# Reading a Nanobody Interface, One Edit at a Time

The target is a plasmid stabilization protein from an unclassified Novosphingobium; the sequence shown may be one domain of it. The binder is a nanobody, a single antibody domain that usually grips its target through three loops, CDR1 to CDR3.

Target sequence: MHEVRISRQAQADLEEIQLRSLTEFGAPTTRAFMAGFDDIFARLKMYPLVGRVRPEYGRNVRSCLRAPYLVLYRFEADIVSIQRILHSSRRTEPLGKGEP

Starting nanobody sequence: QVQLQESGGGLVQAGGSLRLSCAASEHKFRPYTLGWFRQAPGKEREFVAAINVFSGNTYYADSVKGRFTISRDNAKRTQYLQMSSLKPEDTAVYYCAASSSVDGPTDEERYDYWGQGTQVTVSS

In silico complex, binder last:
């Protein structure tokens, strides 16, 4: 139904998460953990308004939790754009403008 | 602009093997999904294989399942298509493609970036 796209910054976030996980837990655990983000994205494809509204991150920003990470996304023009994937311990920052 | 470039195509006898490679022009190019498609003369372009960059999950067309393997070297950011037990009906131009979309790995409409293609010819 709706398209789910990953921004360039969120792709970089996923790469950092993958590298950290490989270092701490090894490849099999990391592959399983990274696949869990696909479950979040599949839910957002079906239910793009399910995430908590997060105006502190910017206009039309919502979030879903995949502990310990917070998935920040926008839903505009029938497209779900994954903007950031942040560890829950990080400071709150507004999202930048523009999709890479 | 990101440009994708295939290599490794050529002529091979039936039953043989060939490995295709795909590289991107931009070192920081980090797609979510990488794929291979092919187009035989007079036919529509069709899905061959795809891989999710992060989970490693793979997807294959029924016609190639068990014979082709898609993989990615994370360090080199290069994708490969290992083709084995090749048949004359595998003859086609093979395209690598990349997408920032997380869904529809078999749908060519989801792919934003395309290579120019490399010819694979399988003789009897």
């Amino acid at each position: 139904m709706h398209e789910v796209r990953i921004s360039r910054q969120a792709q970089a976030d996923l790469e950092e998460i993958q590298l950290r996980s490989l270092t701490e837990f090894g490849a099999p655990t990391t592959r399983a953990f990274m696949a869990g983000f696909d479950d979040i994205f599949a839910r957002l494809k079906m239910y793009p308004l399910v995430g908590r509204v997060r105006p502190e991150y910017g206009r039309n920003v919502r979030s879903c939790l995949r502990a310990p990470y917070l998935v920040l996304y926008r839903f505009e023009a029938d497209i779900v754009s994954i903007q950031r994937i942040l560890h829950s311990s990080r400071r709150t920052e507004p999202l930048g403008k523009g999709e890479p | 602009q990101v440009q994708l470039q295939e290599s490794g195509g050529g002529l091979v006898q039936a039953g043989g093997s060939l490995r295709l490679s795909c590289a991107a022009s931009e070192h920081k190019f980090r797609p979510y999904t990488l794929g291979w498609f092919r187009q035989a003369p007079g036919k529509e372009r069709e899905f061959v294989a795809a891989i999710n960059v992060f989970s490693g999950n793979t997807y294959y067309a029924d016609s190639v399942k068990g014979r082709f393997t898609i993989s990615r070297d994370n360090a080199k950011r290069t994708q490969y298509l290992q083709m084995s037990s090749l048949k004359p009906e595998d003859t086609a131009v093979y395209y690598c493609a990349a997408s920032s979309s997380v869904d529809g790995p078999t749908d060519e409409e989801r792919y934003d970036y395309w290579g120019q293609g490399t010819q694979v010819t399988v003789s009897s």

Every structure and every binding outcome here is computed, and none has been measured. Residues are numbered sequentially along each chain, not by an antibody scheme.

The site on the target combines a strand (Glu3 to Ile6) with helices that supply Gln11, Leu14, Glu15, Met34, Asp38, Phe41 and Lys45. It has a greasy patch, around Ile6, Leu14 and Phe41, ringed by charges of both signs. In the starting model, the nanobody's Tyr32 (CDR1) and Phe54 (CDR2) pack on the helices. Its CDR3 runs along the strand, where Ser100 and Val102 pair backbone to backbone with the target's Ile6 and Val4. Arg30 and Arg77 form salt bridges with the target's Glu15.

Each design below changes the current lead, which at first is the starting nanobody. Try to answer each question before reading on.

## 1. Tyr32Phe/Ser100Leu

If Tyr32Phe in CDR1 and Ser100Leu in CDR3 were the only differences from the current lead, would binding remain the same?

Prediction: No, it would decrease, and the current lead stays. Tyr32 packs on the target's Ile6, Leu14 and Phe41 and hydrogen-bonds to Asp38. Ser100 hydrogen-bonds to Arg5 and pairs with the backbone of Ile6. The edited design has no reliable modelled pose, so its new contacts are unknown. Both edits remove a hydroxyl group, which may cost polar contacts, but the two effects can't be separated.

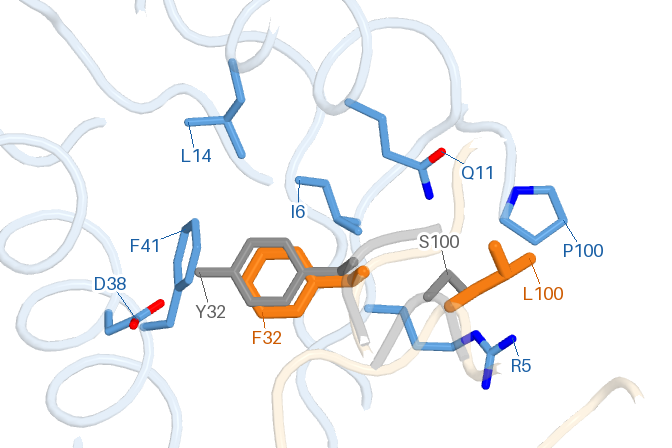
Close-up of Tyr32Phe/Ser100Leu, with the old side chains in gray, the new ones in orange and target residues, including Arg5, Ile6, Leu14, Asp38 and Phe41, in blue. Only one of the repeated predictions is pictured each time, with dashes for its possible hydrogen bonds; the discussion ignores those that don't recur across predictions.

## 2. Asn57Asp

Can you tell whether Asn57Asp, in CDR2, damages the interface between this nanobody and the target?

Prediction: No, binding likely holds at about the same level, and the current lead stays. Asn57 sits at the rim, making only slight contact with the target's Asp38. Asp57 places a second negative charge near that residue, which would normally be unfavorable. The contacts don't show why the cost is so small; perhaps the position is too peripheral to matter much.

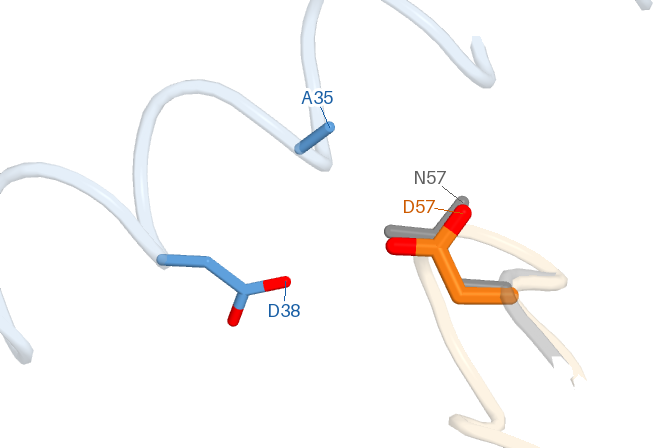
Close-up of Asn57Asp near the target's Ala35 and Asp38.

## 3. Glu26Tyr/Tyr113Asp

True or false: relative to the current lead, Glu26Tyr in CDR1 with Tyr113Asp in CDR3 would favor binding to the target.

Prediction: False; the pair would disfavor binding, and the current lead stays. Glu26 forms a salt bridge with the target's Arg8, while Tyr113 only grazes that same residue. No trustworthy pose emerges for the edited design. Tyrosine carries no charge to replace that of Glu26, so a lost salt bridge may contribute, though the share of each edit is unknown.

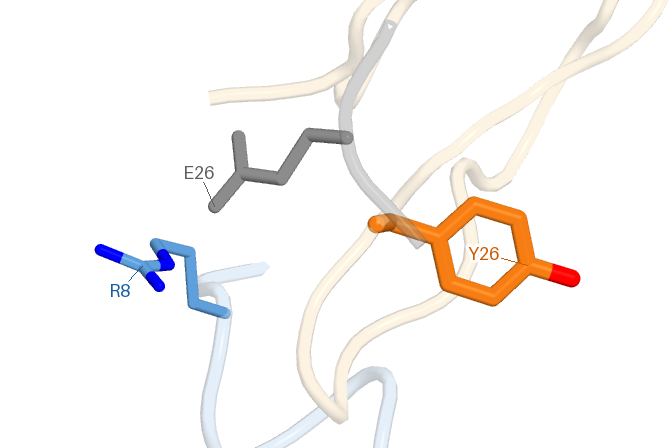
Close-up of Glu26Tyr beside the target's Arg8.

## 4. Val102Trp

If Val102Trp, in CDR3, were the only difference from the current lead, would binding remain the same?

Prediction: No, it would increase by a large margin, and this design becomes the current lead. Val102 pairs with the backbone of the target's Val4 and packs on Val4, Ile6 and Phe41. Trp102 keeps all of that, extends its packing to Asp38, Ala42 and Lys45, and adds a hydrogen bond to Asp38. The likely reason is size: a large aromatic side chain covers more of this greasy patch than valine can. Asn52 gives up its hydrogen bond to Asp38, while Asn57 gains one.

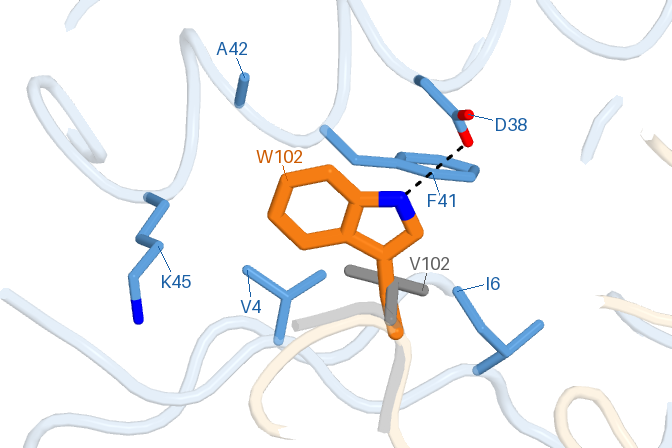
Close-up of Val102Trp among the target's Val4, Ile6, Asp38, Phe41, Ala42 and Lys45.

## 5. Ser100Asn/Asp112Lys

Can you tell whether Ser100Asn and Asp112Lys, both in CDR3, damage the interface between this nanobody and the target?

Prediction: No, they likely benefit binding, and both edits are carried forward in the new current lead. Asn100 keeps the backbone pairing with the target's Ile6 and adds a hydrogen bond to Gln11, a good match between two polar side chains. Asp112 loses its salt bridge with Arg5, and Lys112 makes no lasting contact. Tyr32 also lets go of Asp38 and Phe41. The new hydrogen bond may help outweigh these losses, but the edits came together and neither can claim the gain.

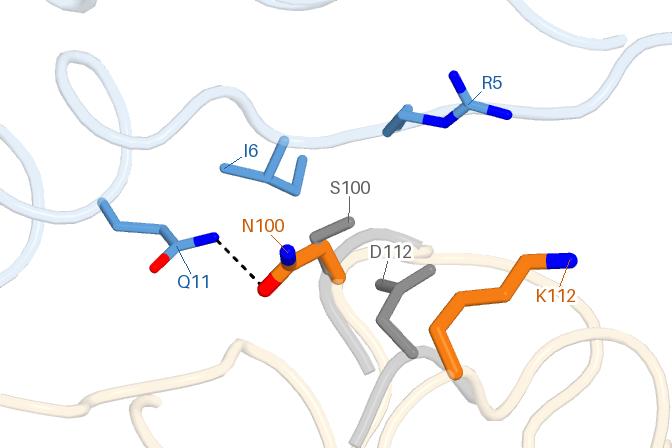
Close-up of Ser100Asn/Asp112Lys near the target's Arg5, Ile6 and Gln11.

## 6. Pro31Gly

True or false: relative to the current lead, Pro31Gly, in CDR1, would favor binding to the target.

Prediction: True, and this design becomes the current lead. Pro31 has little contact with the target's Gln11. Gly31 forms a hydrogen bond to Gln11 through its own backbone, and neighboring Arg30 now packs on Gln11 and Ala12 as well. Glycine lacks proline's rigid ring, which may let this stretch of loop settle closer to the helix.

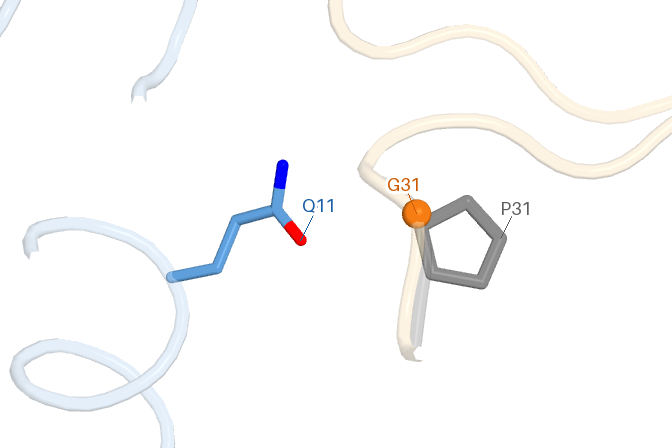
Close-up of Pro31Gly near the target's Gln11.

## 7. Asn100Trp

If Asn100Trp, in CDR3, were the only difference from the current lead, would binding remain the same?

Prediction: No, it would decrease, and the current lead stays. Trp100 keeps the backbone pairing with the target's Ile6 and packs on Arg8 and Gln11, but the hydrogen bond from Asn100 to Gln11 is gone. The surroundings here are largely polar, so aromatic bulk may be a poor trade for that bond.

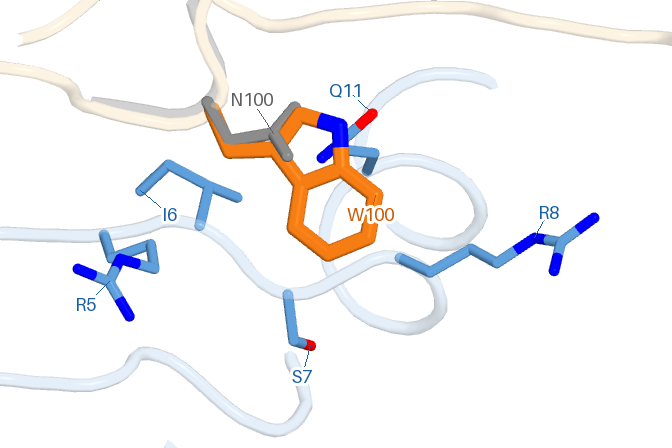
Close-up of Asn100Trp near the target's Arg5, Ile6, Ser7, Arg8 and Gln11.

## 8. Gly104Ser/Lys112Asp

Can you tell whether Gly104Ser and Lys112Asp, both in CDR3, damage the interface between this nanobody and the target?

Prediction: Yes, binding likely suffers, and the current lead stays. Neither Gly104 nor Ser104 has a lasting contact with the target. Asp112 recovers the salt bridge with Arg5, Glu26 pairs with Arg8, and Ser101 hydrogen-bonds to Arg5 while no longer packing on Glu3. On paper that looks like a net gain, so the contacts don't explain the decline.

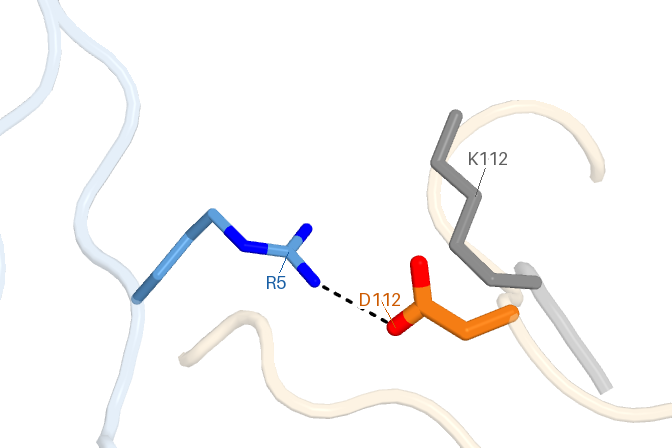
Close-up of Lys112Asp near the target's Arg5.

## 9. Trp102Glu

True or false: relative to the current lead, Trp102Glu, in CDR3, would favor binding to the target.

Prediction: False; it would disfavor binding severely, and the current lead stays. Trp102 is the broad aromatic contact over the target's Val4, Ile6, Phe41 and Ala42. With Glu102 the nanobody adopts a different pose, in which the new side chain forms a salt bridge with the target's Arg31. A small charged group is badly suited to a greasy patch, and one salt bridge elsewhere probably can't make up for leaving it.

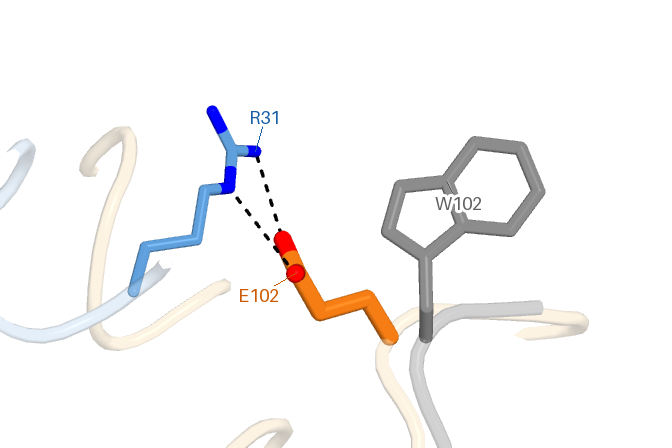
Close-up of Trp102Glu near the target's Arg31, with the old binder laid onto the new pose.

## 10. Ser101Arg

If Ser101Arg, in CDR3, were the only difference from the current lead, would binding remain the same?

Prediction: No, it would decrease sharply, and the current lead stays. Ser101 hydrogen-bonds to the target's Glu3 and packs on it. Arg101 still packs there but brings its positive charge close to Lys45. Next door, Trp102 loses its backbone pairing with Val4, its packing on Ile6 and its hydrogen bond to Asp38. The long side chain may simply be too bulky here, disturbing its more valuable neighbor.

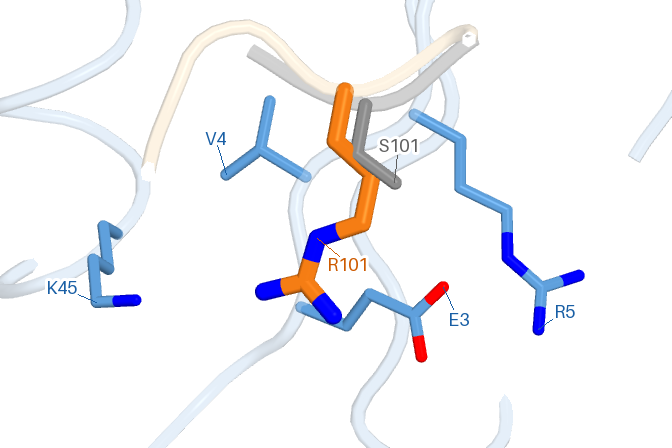
Close-up of Ser101Arg near the target's Glu3, Val4, Arg5 and Lys45.

## 11. Arg30Met/Val53Gly

Can you tell whether Arg30Met in CDR1 and Val53Gly in CDR2 damage the interface between this nanobody and the target?

Prediction: Yes, binding likely suffers greatly, and the current lead stays. Arg30 packs on the target's Gln11, Ala12 and Glu15 and forms a salt bridge with Glu15. Met30 retains only packing on Glu15. Val53 has slight contact with Gln18, and Gly53 has none. The pose shifts, and Tyr32 leaves Ile6 and Leu14. Methionine has no charge to offer Glu15, a plausible part of the loss, although Val53Gly may share the blame.

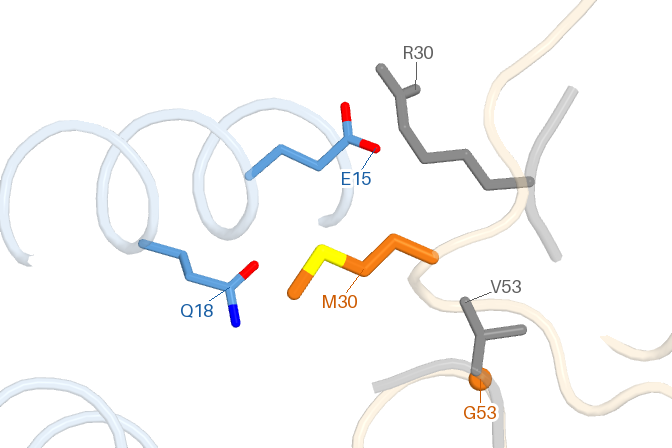
Close-up of Arg30Met/Val53Gly near the target's Glu15 and Gln18, with the old binder laid onto the new pose.

## 12. Tyr113Leu

True or false: relative to the current lead, Tyr113Leu, in CDR3, would favor binding to the target.

Prediction: False; binding would be about the same, and the current lead stays. Tyr113 only skims the target's Arg8, and Leu113 has no lasting contact at all. With so little at stake in the first place, the swap probably has little to lose.

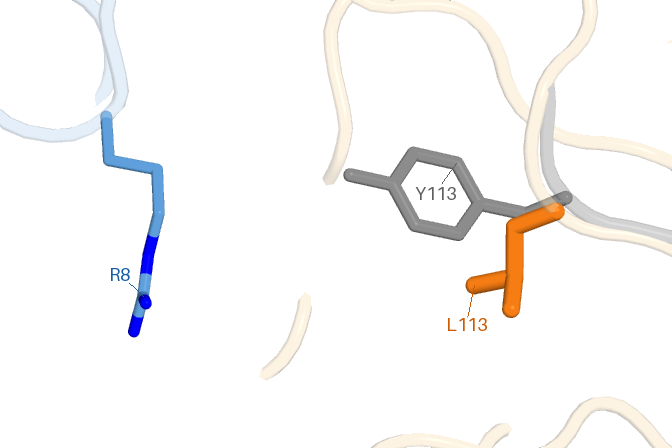
Close-up of Tyr113Leu near the target's Arg8.

## 13. Tyr32Phe/Ser55Arg

If Tyr32Phe in CDR1 and Ser55Arg in CDR2 were the only differences from the current lead, would binding remain the same?

Prediction: No, it would decrease, and the current lead stays. Phe32 packs on the target's Ile6 and Gln11, where Tyr32 packs on Ile6 and Leu14. Arg55 gains a salt bridge with Asp38 but gives up Met34. Around them, Gly31 and Phe54 lose their backbone hydrogen bonds to Gln11 and Gln18, and Arg30 stops packing on Glu15. The bulk of Arg55 may unsettle the fit, but the pair can't be untangled.

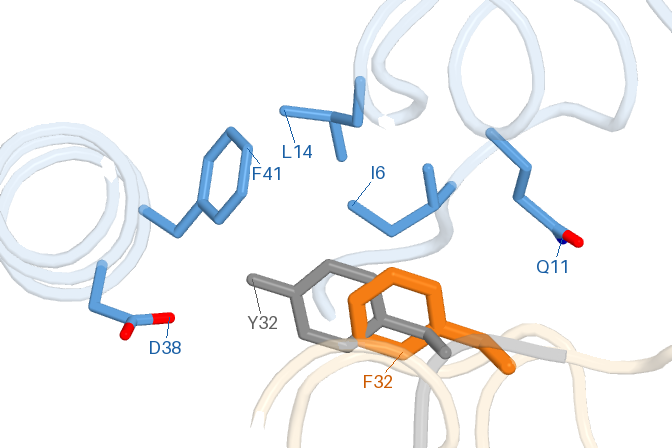
Close-up of Tyr32Phe near the target's Ile6, Gln11, Leu14, Asp38 and Phe41.

## 14. Phe54Ile

Can you tell whether Phe54Ile, in CDR2, damages the interface between this nanobody and the target?

Prediction: Yes, binding likely suffers, and the current lead stays. Phe54 packs on the target's Gln11, Leu14, Glu15 and Met34, and its backbone hydrogen-bonds to Gln18. Ile54 keeps the backbone bond, Leu14 and Glu15, but no longer reaches Gln11 or Met34. Isoleucine is greasy too, so the likely shortfall is size.

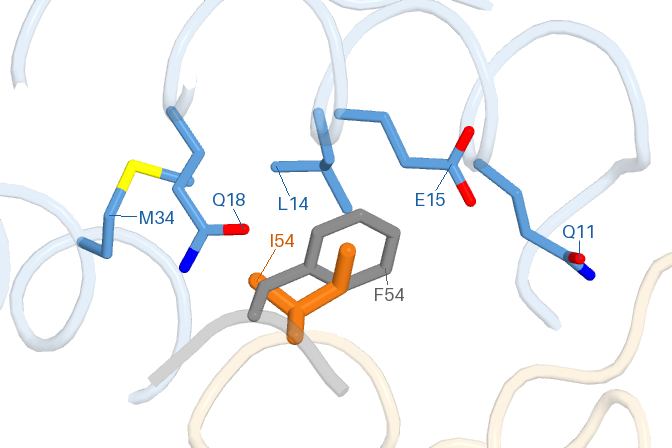
Close-up of Phe54Ile near the target's Gln11, Leu14, Glu15, Gln18 and Met34.

## 15. Tyr32Lys/Phe54Tyr

True or false: relative to the current lead, Tyr32Lys in CDR1 with Phe54Tyr in CDR2 would favor binding to the target.

Prediction: False; the pair would disfavor binding strongly, and the current lead stays. The model settles on no dependable pose, so no new contacts can be described. Lys32 would put a charge where Tyr32 packs on the target's Ile6 and Leu14, a likely liability. What Phe54Tyr contributes is unclear.

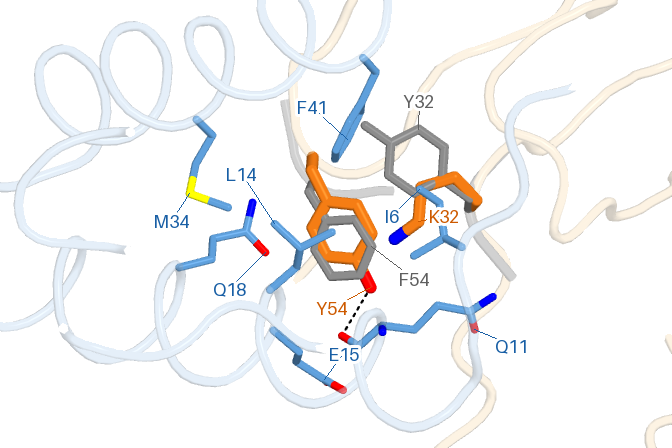
Close-up of Tyr32Lys/Phe54Tyr near the target's Ile6, Gln11, Leu14, Glu15, Gln18, Met34 and Phe41.

## 16. Phe54Leu/Ser101Glu

If Phe54Leu in CDR2 and Ser101Glu in CDR3 were the only differences from the current lead, would binding remain the same?

Prediction: No, it would decrease sharply, and the current lead stays. Again the pose is too uncertain to read contacts from. Ser101 sits against the target's Glu3, so Glu101 would probably set two negative charges against each other. Leu54 is also smaller than phenylalanine, and the two edits can't be told apart.

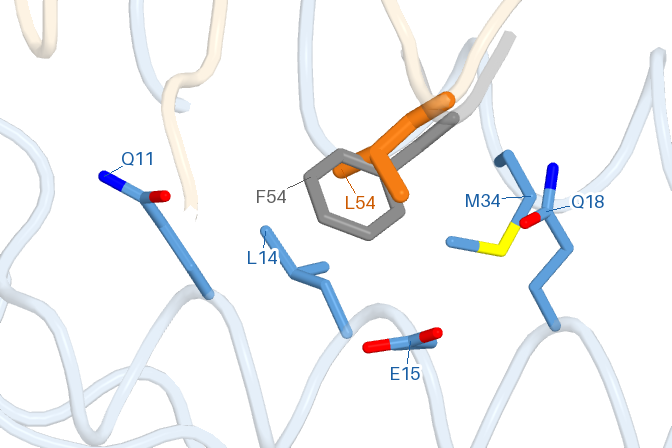
Close-up of Phe54Leu near the target's Gln11, Leu14, Glu15, Gln18 and Met34.

## 17. Ser101Lys

Can you tell whether Ser101Lys, in CDR3, damages the interface between this nanobody and the target?

Prediction: Yes, binding likely suffers greatly, and the current lead stays. Lys101 does form a salt bridge with the target's Glu3, and Tyr32 regains Asp38 and Phe41. Against that, Lys101 lies close to the like-charged Arg5, and Arg110 no longer packs on Glu3. The repulsion may offset part of the gain, but the contacts don't account for so large a drop.

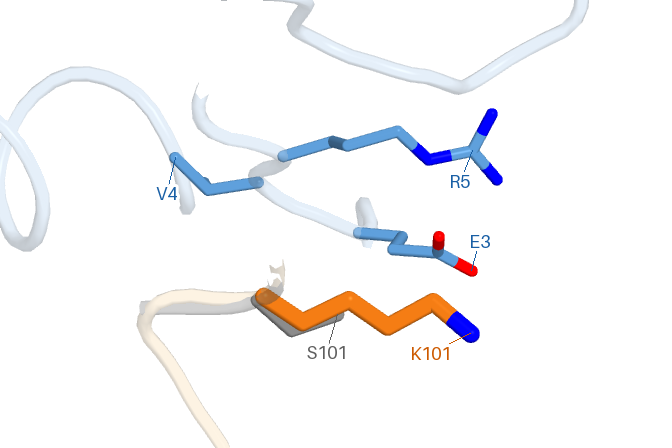
Close-up of Ser101Lys near the target's Glu3, Val4 and Arg5.

## 18. Gly31Arg

True or false: relative to the current lead, Gly31Arg, in CDR1, would favor binding to the target.

Prediction: False; it would disfavor binding severely, and the current lead stays. Arg31 keeps the backbone hydrogen bond to the target's Gln11, packs on Gln11 and Ala12, and adds a salt bridge with Glu15. Yet Arg30 no longer packs on Glu15. Two neighboring arginines may compete for one acid, though the contacts alone don't explain a loss this large.

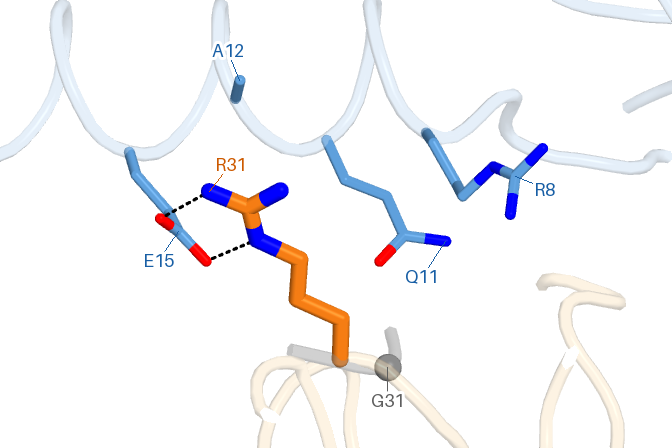
Close-up of Gly31Arg near the target's Arg8, Gln11, Ala12 and Glu15.

## The overall best

The best design carries Pro31Gly, Ser100Asn, Val102Trp and Asp112Lys, and its predicted binding is far better than that of the starting nanobody.

Final nanobody sequence: QVQLQESGGGLVQAGGSLRLSCAASEHKFRGYTLGWFRQAPGKEREFVAAINVFSGNTYYADSVKGRFTISRDNAKRTQYLQMSSLKPEDTAVYYCAASNSWDGPTDEERYKYWGQGTQVTVSS

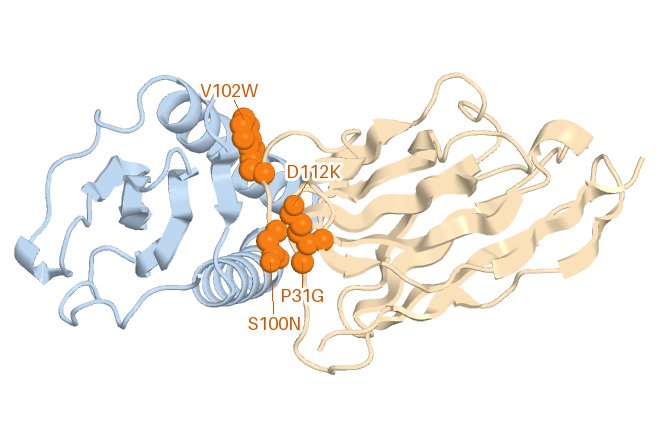
The whole final complex, with the target in pale blue, the binder in pale orange and the side chains that differ from the start as orange spheres.

## What this target wants from a binder

The predictions favor a large aromatic at binder position 102, over the target's Val4, Ile6 and Phe41: tryptophan beats valine by far, and glutamate fails badly. Phenylalanine suits position 54, where isoleucine alone is worse; leucine and tyrosine also fall short, but only in pairs. Tyrosine looks best at 32, though every test there came with a second edit.

Around this core, smaller residues do better. Serine is favored at 101, since arginine and lysine are each far worse alone, and glutamate fares no better in a pair. Glycine is favored at 31 over both proline and arginine. Asparagine at 100 beats tryptophan, while its advantage over serine is shared with Lys112. Arg30 appears worth keeping for the target's Glu15, again on paired evidence.

Positions 57 and 113 tolerate at least one change each, so they offer little leverage. The main thing to avoid is placing a charge at 101 or 102 for the sake of a single salt bridge: in these models, a new salt bridge often accompanies weaker predicted binding.